Shaping a minibinder for the spore protease YyaC

The target is the spore protease YyaC from a Syntrophomonadaceae bacterium, and the sequence used here may be just one domain of it.

Target sequence: MILDIHYRNTAIGEKLLETLGQIKARESTPPLFICIGSDRHIIDCFGPLIGTMVREENPRILLYGHLEAPLHAKNISREIEIINFRHPENFIIAIDASVGSIEDIGNIKVRQGPIIPGKALAKKLPPVGDYAITGVLGSNQERNIMIGSNQGSLAAVYPMAQIIAGAICGLYQQGRD

Starting minibinder, 75 residues: NAEIVEKETRRMKFLIKRYEKMAGYYREMMDEAINQGDSEDDYIDLLENYIKVLDKIAELKEVLAVLEEIYKKLQ

Predicted starting complex, target first:
């Protein structure tokens, strides 16, 4: 099951919630959310921002990675081992920003399979999650520029994060448990 | 204390399943690296992580075998 839809599409909230509901209905165990990113740069805070938004609205949702305790390249391998040990019975939905083609900027994507962080880095990181939610925040060229730039990143990041956080919280508000 | 042993046995089975799934993802990543002509160093890094995951699974299976033996003795 895959969702690929622009965040400005008026159906995004409904379709994302529907997609998450279908995933939960197929799994025999409850979800655990892992938000990947750091608090150092605006484009890297997408995951942790979502985590903070969810935590503020419903702290009972099982989630790791937020602005006060982010899951980033330096700590994610160690933290994933701890999470696996603590929660072996949960399925994992991983959440992260991504880069893509210019046409994909602003798209929210849901797919089966893990997020593979740092595929292009010299140091490989573990695959994370049974399902992935990604927001396309830039292209390969714009990612390099945005790391050194402050232009408009928060204005794009915040509404996409709100949509994803809202869908996660909505999953628990409809009595689907 | 059979109740504790039974609980740890269930947890261990789930944990082994989690790492077996991770091993599968590493194998898919290694196959993709070959098909896309990734560097030899990138493939070696994936292989090393795959081996570490396999070693972890073997360790957990040894723990599971011990737990199952203890449970039999408590019956």
């Amino acid at each position: 099951m895959i969702l690929d839809i622009h965040y400005r599409n008026t159906a995004i909230g409904e379709k994302l919630l529907e997609t998450l509901g279908q995933i939960k209905a197929r799994e025999s165990t409850p979800p655990l959310f892992i938000c990947i990113g750091s608090d150092r740069h605006i484009i890297d805070c997408f995951g942790p921002l979502i985590g903070t938004m969810v935590r503020e609205e419903n702290p009972r949702i099982l989630l790791y990675g937020h602005l006060e305790a982010p899951l980033h390249a330096k700590n994610i391998s160690r933290e994933i081992e701890i999470i696996n040990f603590r929660h072996p019975e949960n399925f994992i939905i991983a959440i992260d920003a991504s880069v893509g083609s210019i046409e994909d900027i602003g798209n929210i994507k849901v797919r089966q399979g893990p997020i593979i962080p740092g595929k292009a880095l010299a140091k490989k990181l573990p695959p994370v999650g049974d399902y992935a939610i990604t927001g396309v925040l830039g292209s390969n060229q714009e990612r390099n520029i945005m790391i050194g730039s402050n232009q408009g990143s928060l204005a794009a990041v915040y509404p996409m994060a709100q949509i994803i956080a809202g869908a996660i919280c909505g999953l628990y508000q409809q009595g689907r448990d | 204390n059979a109740e504790i042993v039974e609980k740890e046995t269930r947890r261990m089975k789930f944990l082994i399943k989690r790492y077996e799934k991770m091993a599968g993802y590493y194998r898919e990543m290694m196959d993709e690296a070959i098909n896309q002509g990734d560097s030899e160093d990138d493939y070696i890094d994936l292989l090393e992580n795959y081996i570490k995951v396999l070693d972890k699974i073997a360790e957990l299976k040894e723990v599971l075998a011990v737990l199952e033996e203890i449970y039999k003795k408590l019956q």

The binder's first helix lies across a site that includes the target's N84 to I92, a stretch running from helix through loop to strand, and a proline-rich patch around P114 and P127. Its second helix reaches target K124. All structures and binding effects here are computed predictions, not measurements. Each trial makes one or two swaps in the working design, the best binder so far, and is judged against it.

Trial 1 is Y26F, at a first-helix tyrosine resting on target P127. Does the predicted hold on the target change?

Result: Yes, it weakens. Phenylalanine still touches P127, so the contacts don't explain why losing the hydroxyl matters.

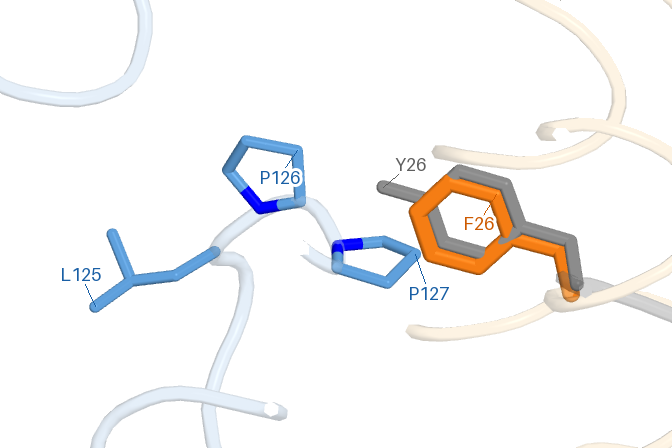
Y26F, with the old side chain in gray, the new one in orange, and target L125, P126 and P127 in blue. Here and below, any dashes link polar atoms that lie close in one sampled model; only those that persist from model to model count as bonds in the text.

Trial 2 pairs R11I with D42E. First-helix R11 hydrogen-bonds to the target's F85 backbone and touches P88, while second-helix D42 has no steady partner. What is the expected affinity change?

Result: A large decrease, with no reliable bound arrangement. Isoleucine cannot make arginine's hydrogen bond, though either swap could be responsible.

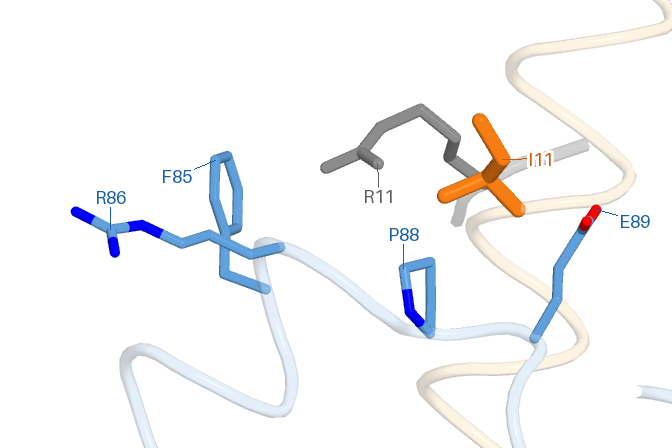
R11I beside target F85, R86, P88 and E89.

Trial 3 combines R18E and Y26P. First-helix R18 hydrogen-bonds to target N84 and the backbone of H87, P88 and N90, and leans on I92. Binder Y26 touches target P127. Would predicted binding suffer?

Result: Yes, badly, and the binder finds no dependable position. Glutamate cannot donate hydrogen bonds to backbone carbonyls, and proline disrupts helices, so both may contribute.

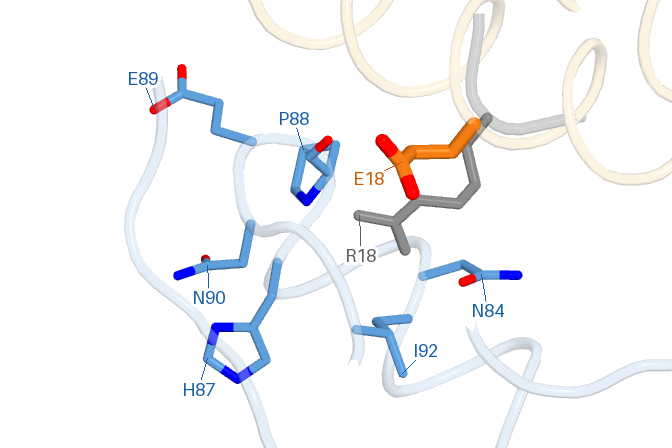
R18E laid onto the earlier pose, near target N84, H87, P88 and N90.

Trial 4 is L15H, at a first-helix leucine lying against target N84 and P88. Does the variant gain or lose predicted affinity?

Result: It loses a great deal. Histidine touches target F85 and P88 but leaves N84. A flat, polar ring probably fits here less well than leucine.

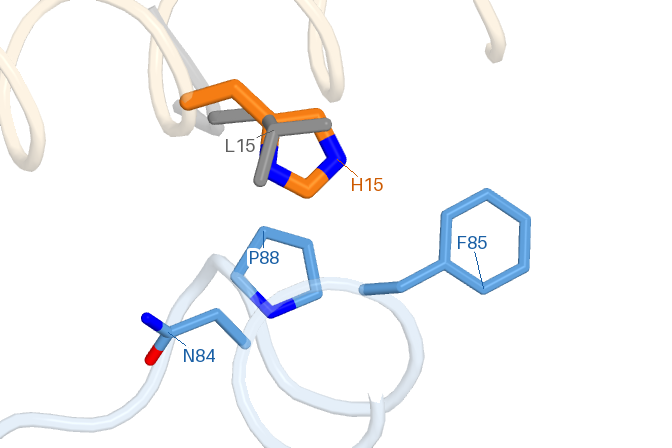
L15H among target N84, F85 and P88.

Trial 5 joins L15V and Y25L. Binder L15 meets target N84 and P88, and Y25, further along the helix, covers target P114 and P127. Does the modelled grip change?

Result: Yes, it loosens sharply. Valine trades N84 for F85, leucine keeps both prolines, and binder R18 loses its bond to target H87. Either smaller side chain may fill the interface less well.

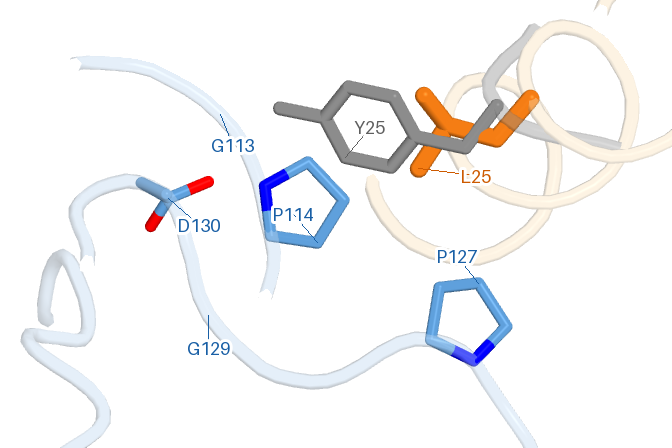
Y25L near target P114, P127, G129 and D130.

Trial 6 is R18Q alone, replacing the arginine bonded to target N84 and the loop after it. How is affinity expected to move?

Result: Steeply down, leaving no trustworthy pose. Glutamine is shorter and neutral, suggesting that the loop's carbonyls want reach, positive charge or both.

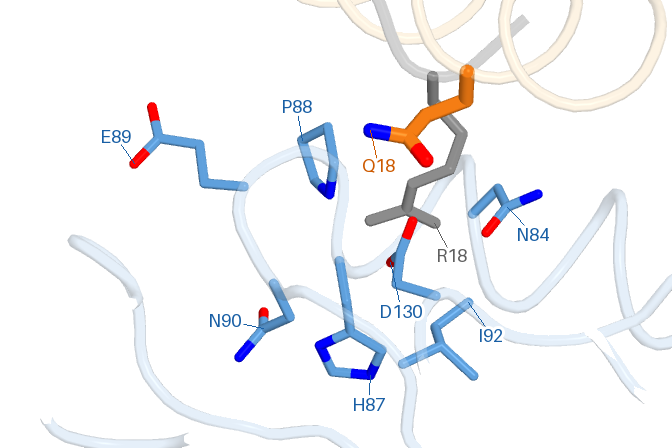
R18Q facing target N84, H87, P88 and N90.

Trial 7 couples Y26F, over target P127, with D42S, at a position without steady contact. Is binding predicted to suffer?

Result: Yes, greatly. The binder shifts and its F26 adds target P114 and P117, but its K21 loses a salt bridge to target D130 and its Y25 leaves target P127. The loss exceeds that of Y26F alone, so D42S probably contributes.

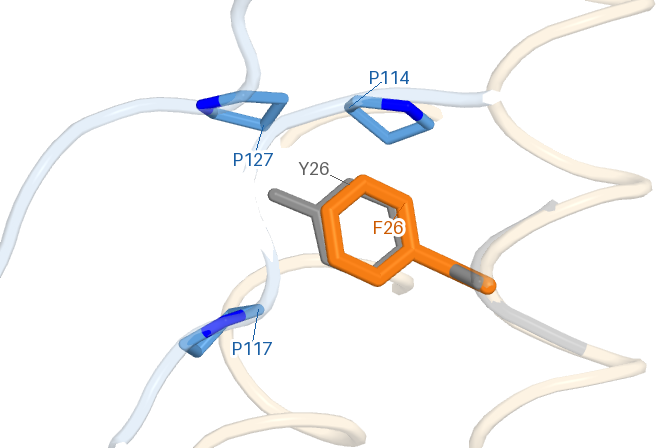
Y26F by target P114, P117 and P127, with the old binder laid onto the new pose.

Trial 8 is F14R, at a first-helix ring touching target T29, P88 and E89. Is computed affinity gained or lost?

Result: Lost. Arginine keeps P88 and E89 but gives up T29. It forms no salt bridge with E89, so its charge may go uncompensated.

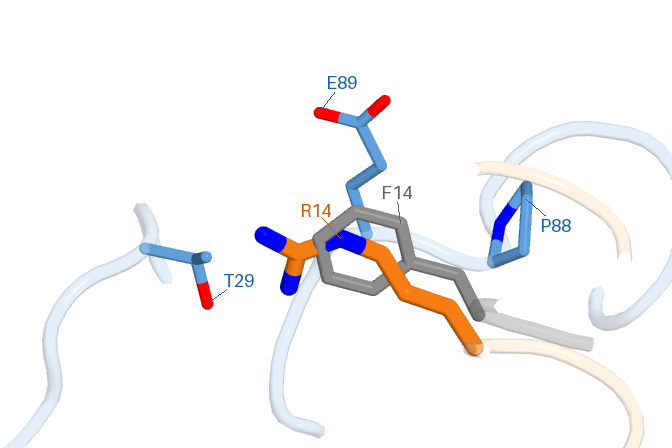
F14R alongside target T29, P88 and E89.

Trial 9 is L15Y, returning to the leucine on target N84 and P88. Does the modelled binder hold on any differently?

Result: Yes, less well. Tyrosine keeps N84 and exchanges P88 for F85, while binder R18 loses target H87 and some packing on P88. The larger ring may disturb its neighbor.

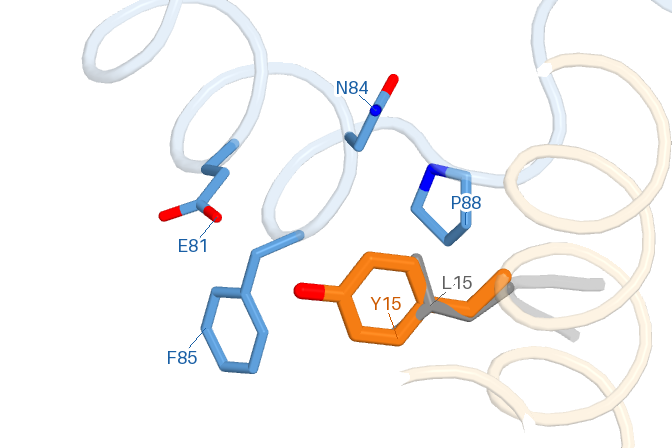
L15Y near target E81, N84, F85 and P88.

Trial 10 combines F14Y, at the ring on target T29, P88 and E89, with R18Q, at the arginine bonded to the target's loop. What is the expected effect on affinity?

Result: A large drop, with no convincing placement. R18Q did this alone, so little can be learned about tyrosine. The starting sequence remains the working design.

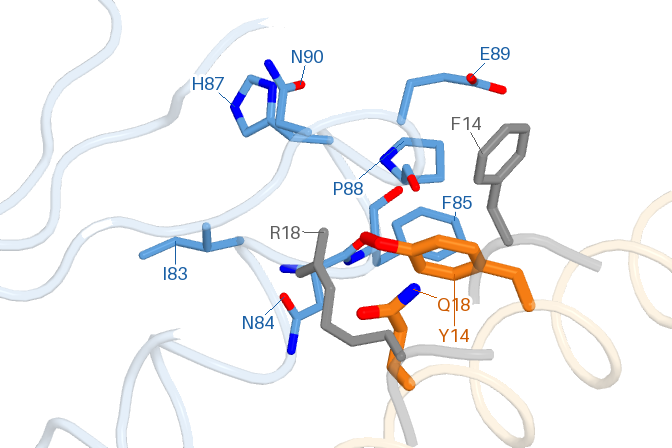
R18Q and F14Y around target N84, H87, P88, E89 and N90.

Trial 11 is R18K, again at the arginine that engages target N84, I92 and the loop between them. Would predicted binding suffer?

Result: No, it improves, and R18K is carried forward. Lysine bonds to target N84 and the backbone of H87 and N90. The pose shifts, bringing binder M22 onto target P114 and moving binder K21 from target D130 to E27. A slimmer positive side chain may satisfy the loop while letting the helix settle better.

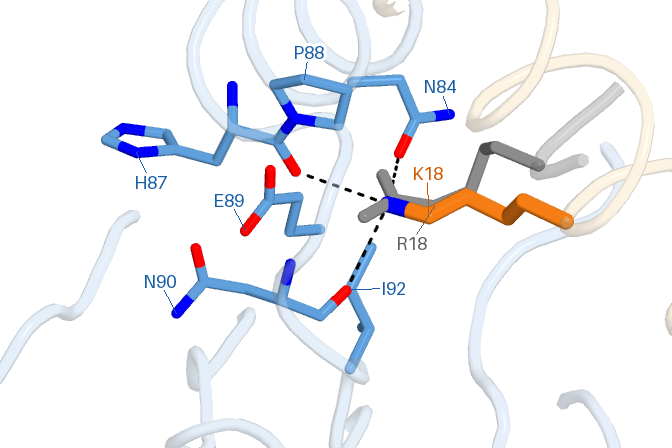
R18K beside target N84, H87, P88 and N90.

Trial 12 is R11I alone. This arginine now lies against target F85 and P88 and bonds to the F85 backbone. Does predicted affinity rise or fall?

Result: It falls. Isoleucine touches only P88, the pose shifts, and binder Y19 loses a hydrogen bond to target N84. Arginine's backbone bond probably helps anchor this end of the helix.

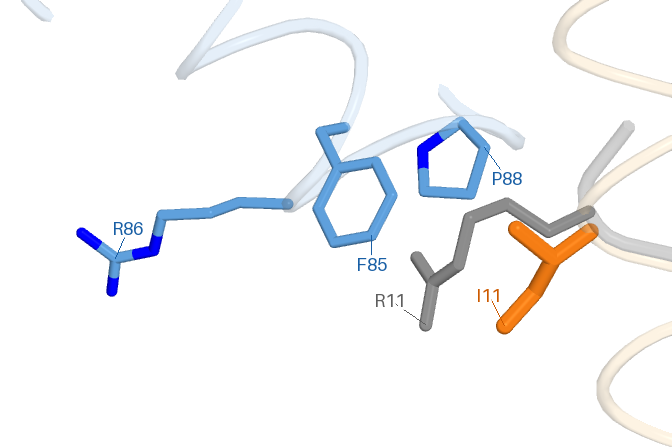
R11I next to target F85, R86 and P88.

Trial 13 repeats Y26F, now that the tyrosine touches target P114 as well as P127. Is the computed hold any different?

Result: Yes, it is weaker. Phenylalanine adds target P117, but binder E48 and N49 lose polar links to target K124 and L125. The hydroxyl may help position the second helix indirectly.

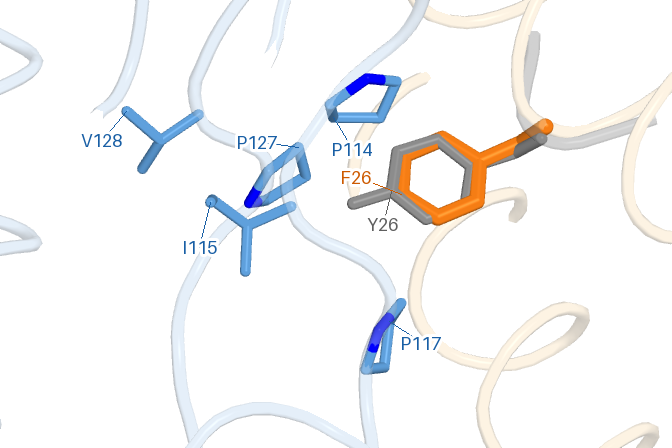
Y26F among target P114, P117, P127 and V128.

Trial 14 is F14A, removing the ring that now rests on target P88 and E89. What affinity change is expected?

Result: An increase, and F14A joins the working design. Alanine keeps P88, and in a shifted pose binder R10 forms a salt bridge with target E89 while binder K21 regains target D130. Less bulk may make these pairings easier.

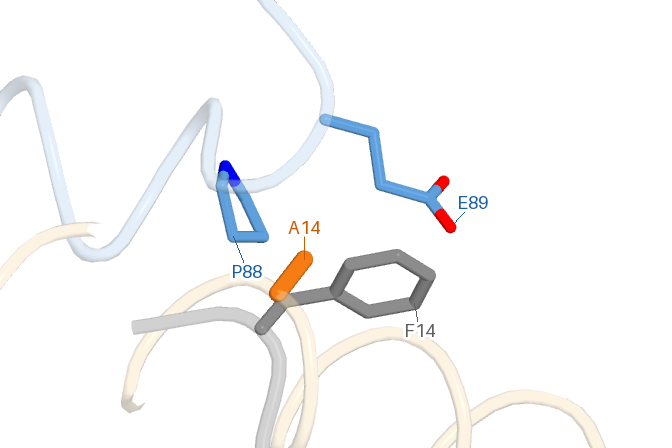
F14A facing target P88 and E89.

Trial 15 is Y19F, at a first-helix tyrosine that now only grazes target E81. Would modelled binding be harmed?

Result: Yes. Phenylalanine has no lasting target contact, and binder D45 leaves target K124. These small changes offer no clear explanation.

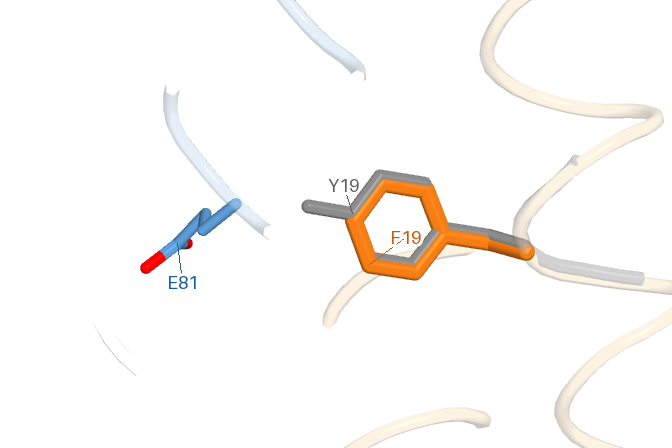
Y19F near target E81.

Trial 16 is the reversal K18R. The lysine currently bonds to target N84 and the N90 backbone and touches P88. Does the variant gain or lose predicted affinity?

Result: It loses affinity, even though arginine recovers target I92 and the backbone bonds to H87 and P88. The contacts don't explain this, but accommodating the bulkier group may carry a cost.

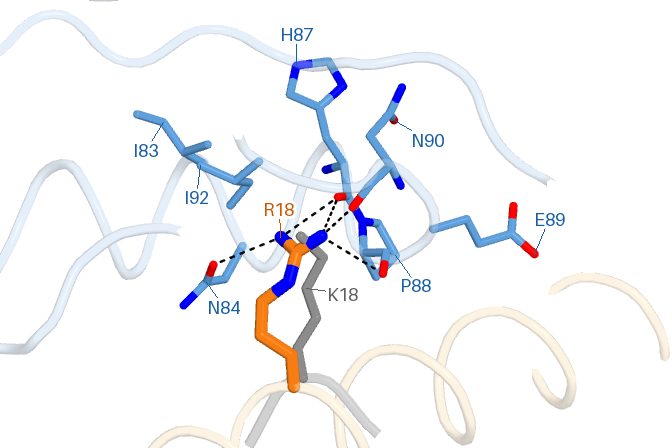
K18R amid target N84, H87, P88, N90 and I92.

Trial 17 brings together Y25W and D42Y. Binder Y25 covers target P114 and P127, and binder D42 now touches target K123. Does the predicted grip change?

Result: Yes, it tightens, and both swaps are kept. Tryptophan retains the prolines and extends to target G129 and D130. Tyrosine lies on target K119 and A122, and binder loop residue D38 gains a salt bridge with K119. Broader aromatic packing may help, though neither swap can be credited alone.

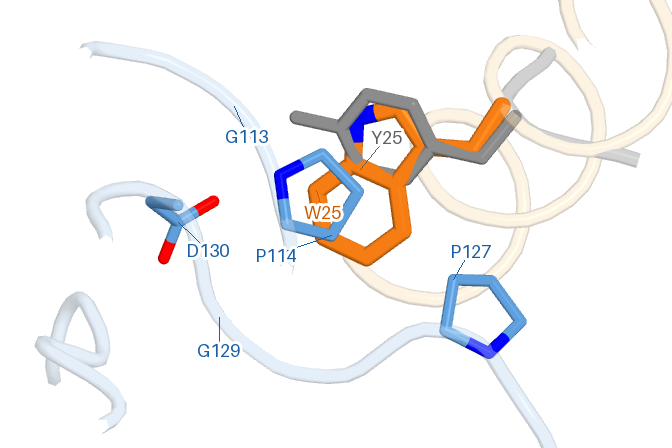
Y25W over target P114, P127, G129 and D130.

Trial 18 pairs A14I with N49Q. Binder A14 touches target P88, and second-helix N49 hydrogen-bonds to the backbone of target A122 and K123. What is the expected affinity change?

Result: A large decrease, so neither is kept. Isoleucine reaches target E89 as binder R10 loses its salt bridge there, and glutamine merely brushes A122 and K123. Crowding, lost hydrogen bonds or both could be the cause.

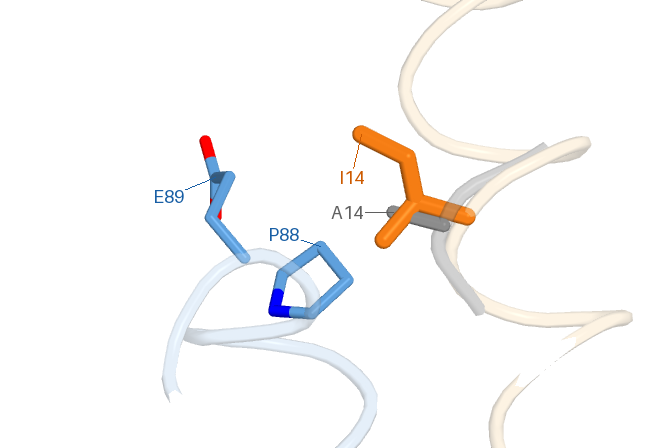
A14I beside target P88 and E89.

The best design overall carries F14A, R18K, Y25W and D42Y, and is predicted to bind far better than the start, with a confidently modelled interface.

Final sequence: NAEIVEKETRRMKALIKKYEKMAGWYREMMDEAINQGDSEDYYIDLLENYIKVLDKIAELKEVLAVLEEIYKKLQ

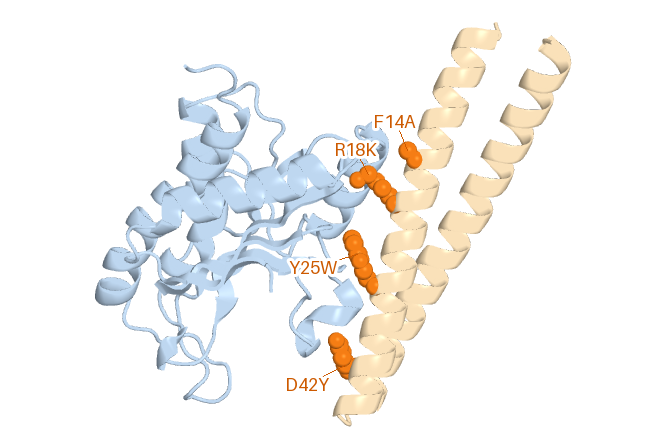
The whole final complex, with the target in pale blue, the binder in pale orange and the changed side chains as orange spheres.

So what does this target want? Around its P88 loop, the predictions favor positive hydrogen-bond donors on the binder: arginine at 11, and lysine ahead of arginine at 18. Between them they favor leucine at 15 and a small alanine at 14, with binder R10 paired to target E89.

Over the target's proline patch they favor aromatic rings, with tyrosine at binder position 26 and tryptophan at 25, the latter tested only alongside tyrosine at 42. Binder M29 adds nonpolar packing, and binder K21 pairs with target D130. Binder D38 and E48 meet target K119 and K123, while binder N49 holds the nearby backbone.

On the binder, the predictions argue against glutamine at 18, isoleucine at 11, histidine or tyrosine at 15, bulk at 14, and removing the tyrosine hydroxyl at 19 or 26, even where it has no obvious partner on the target.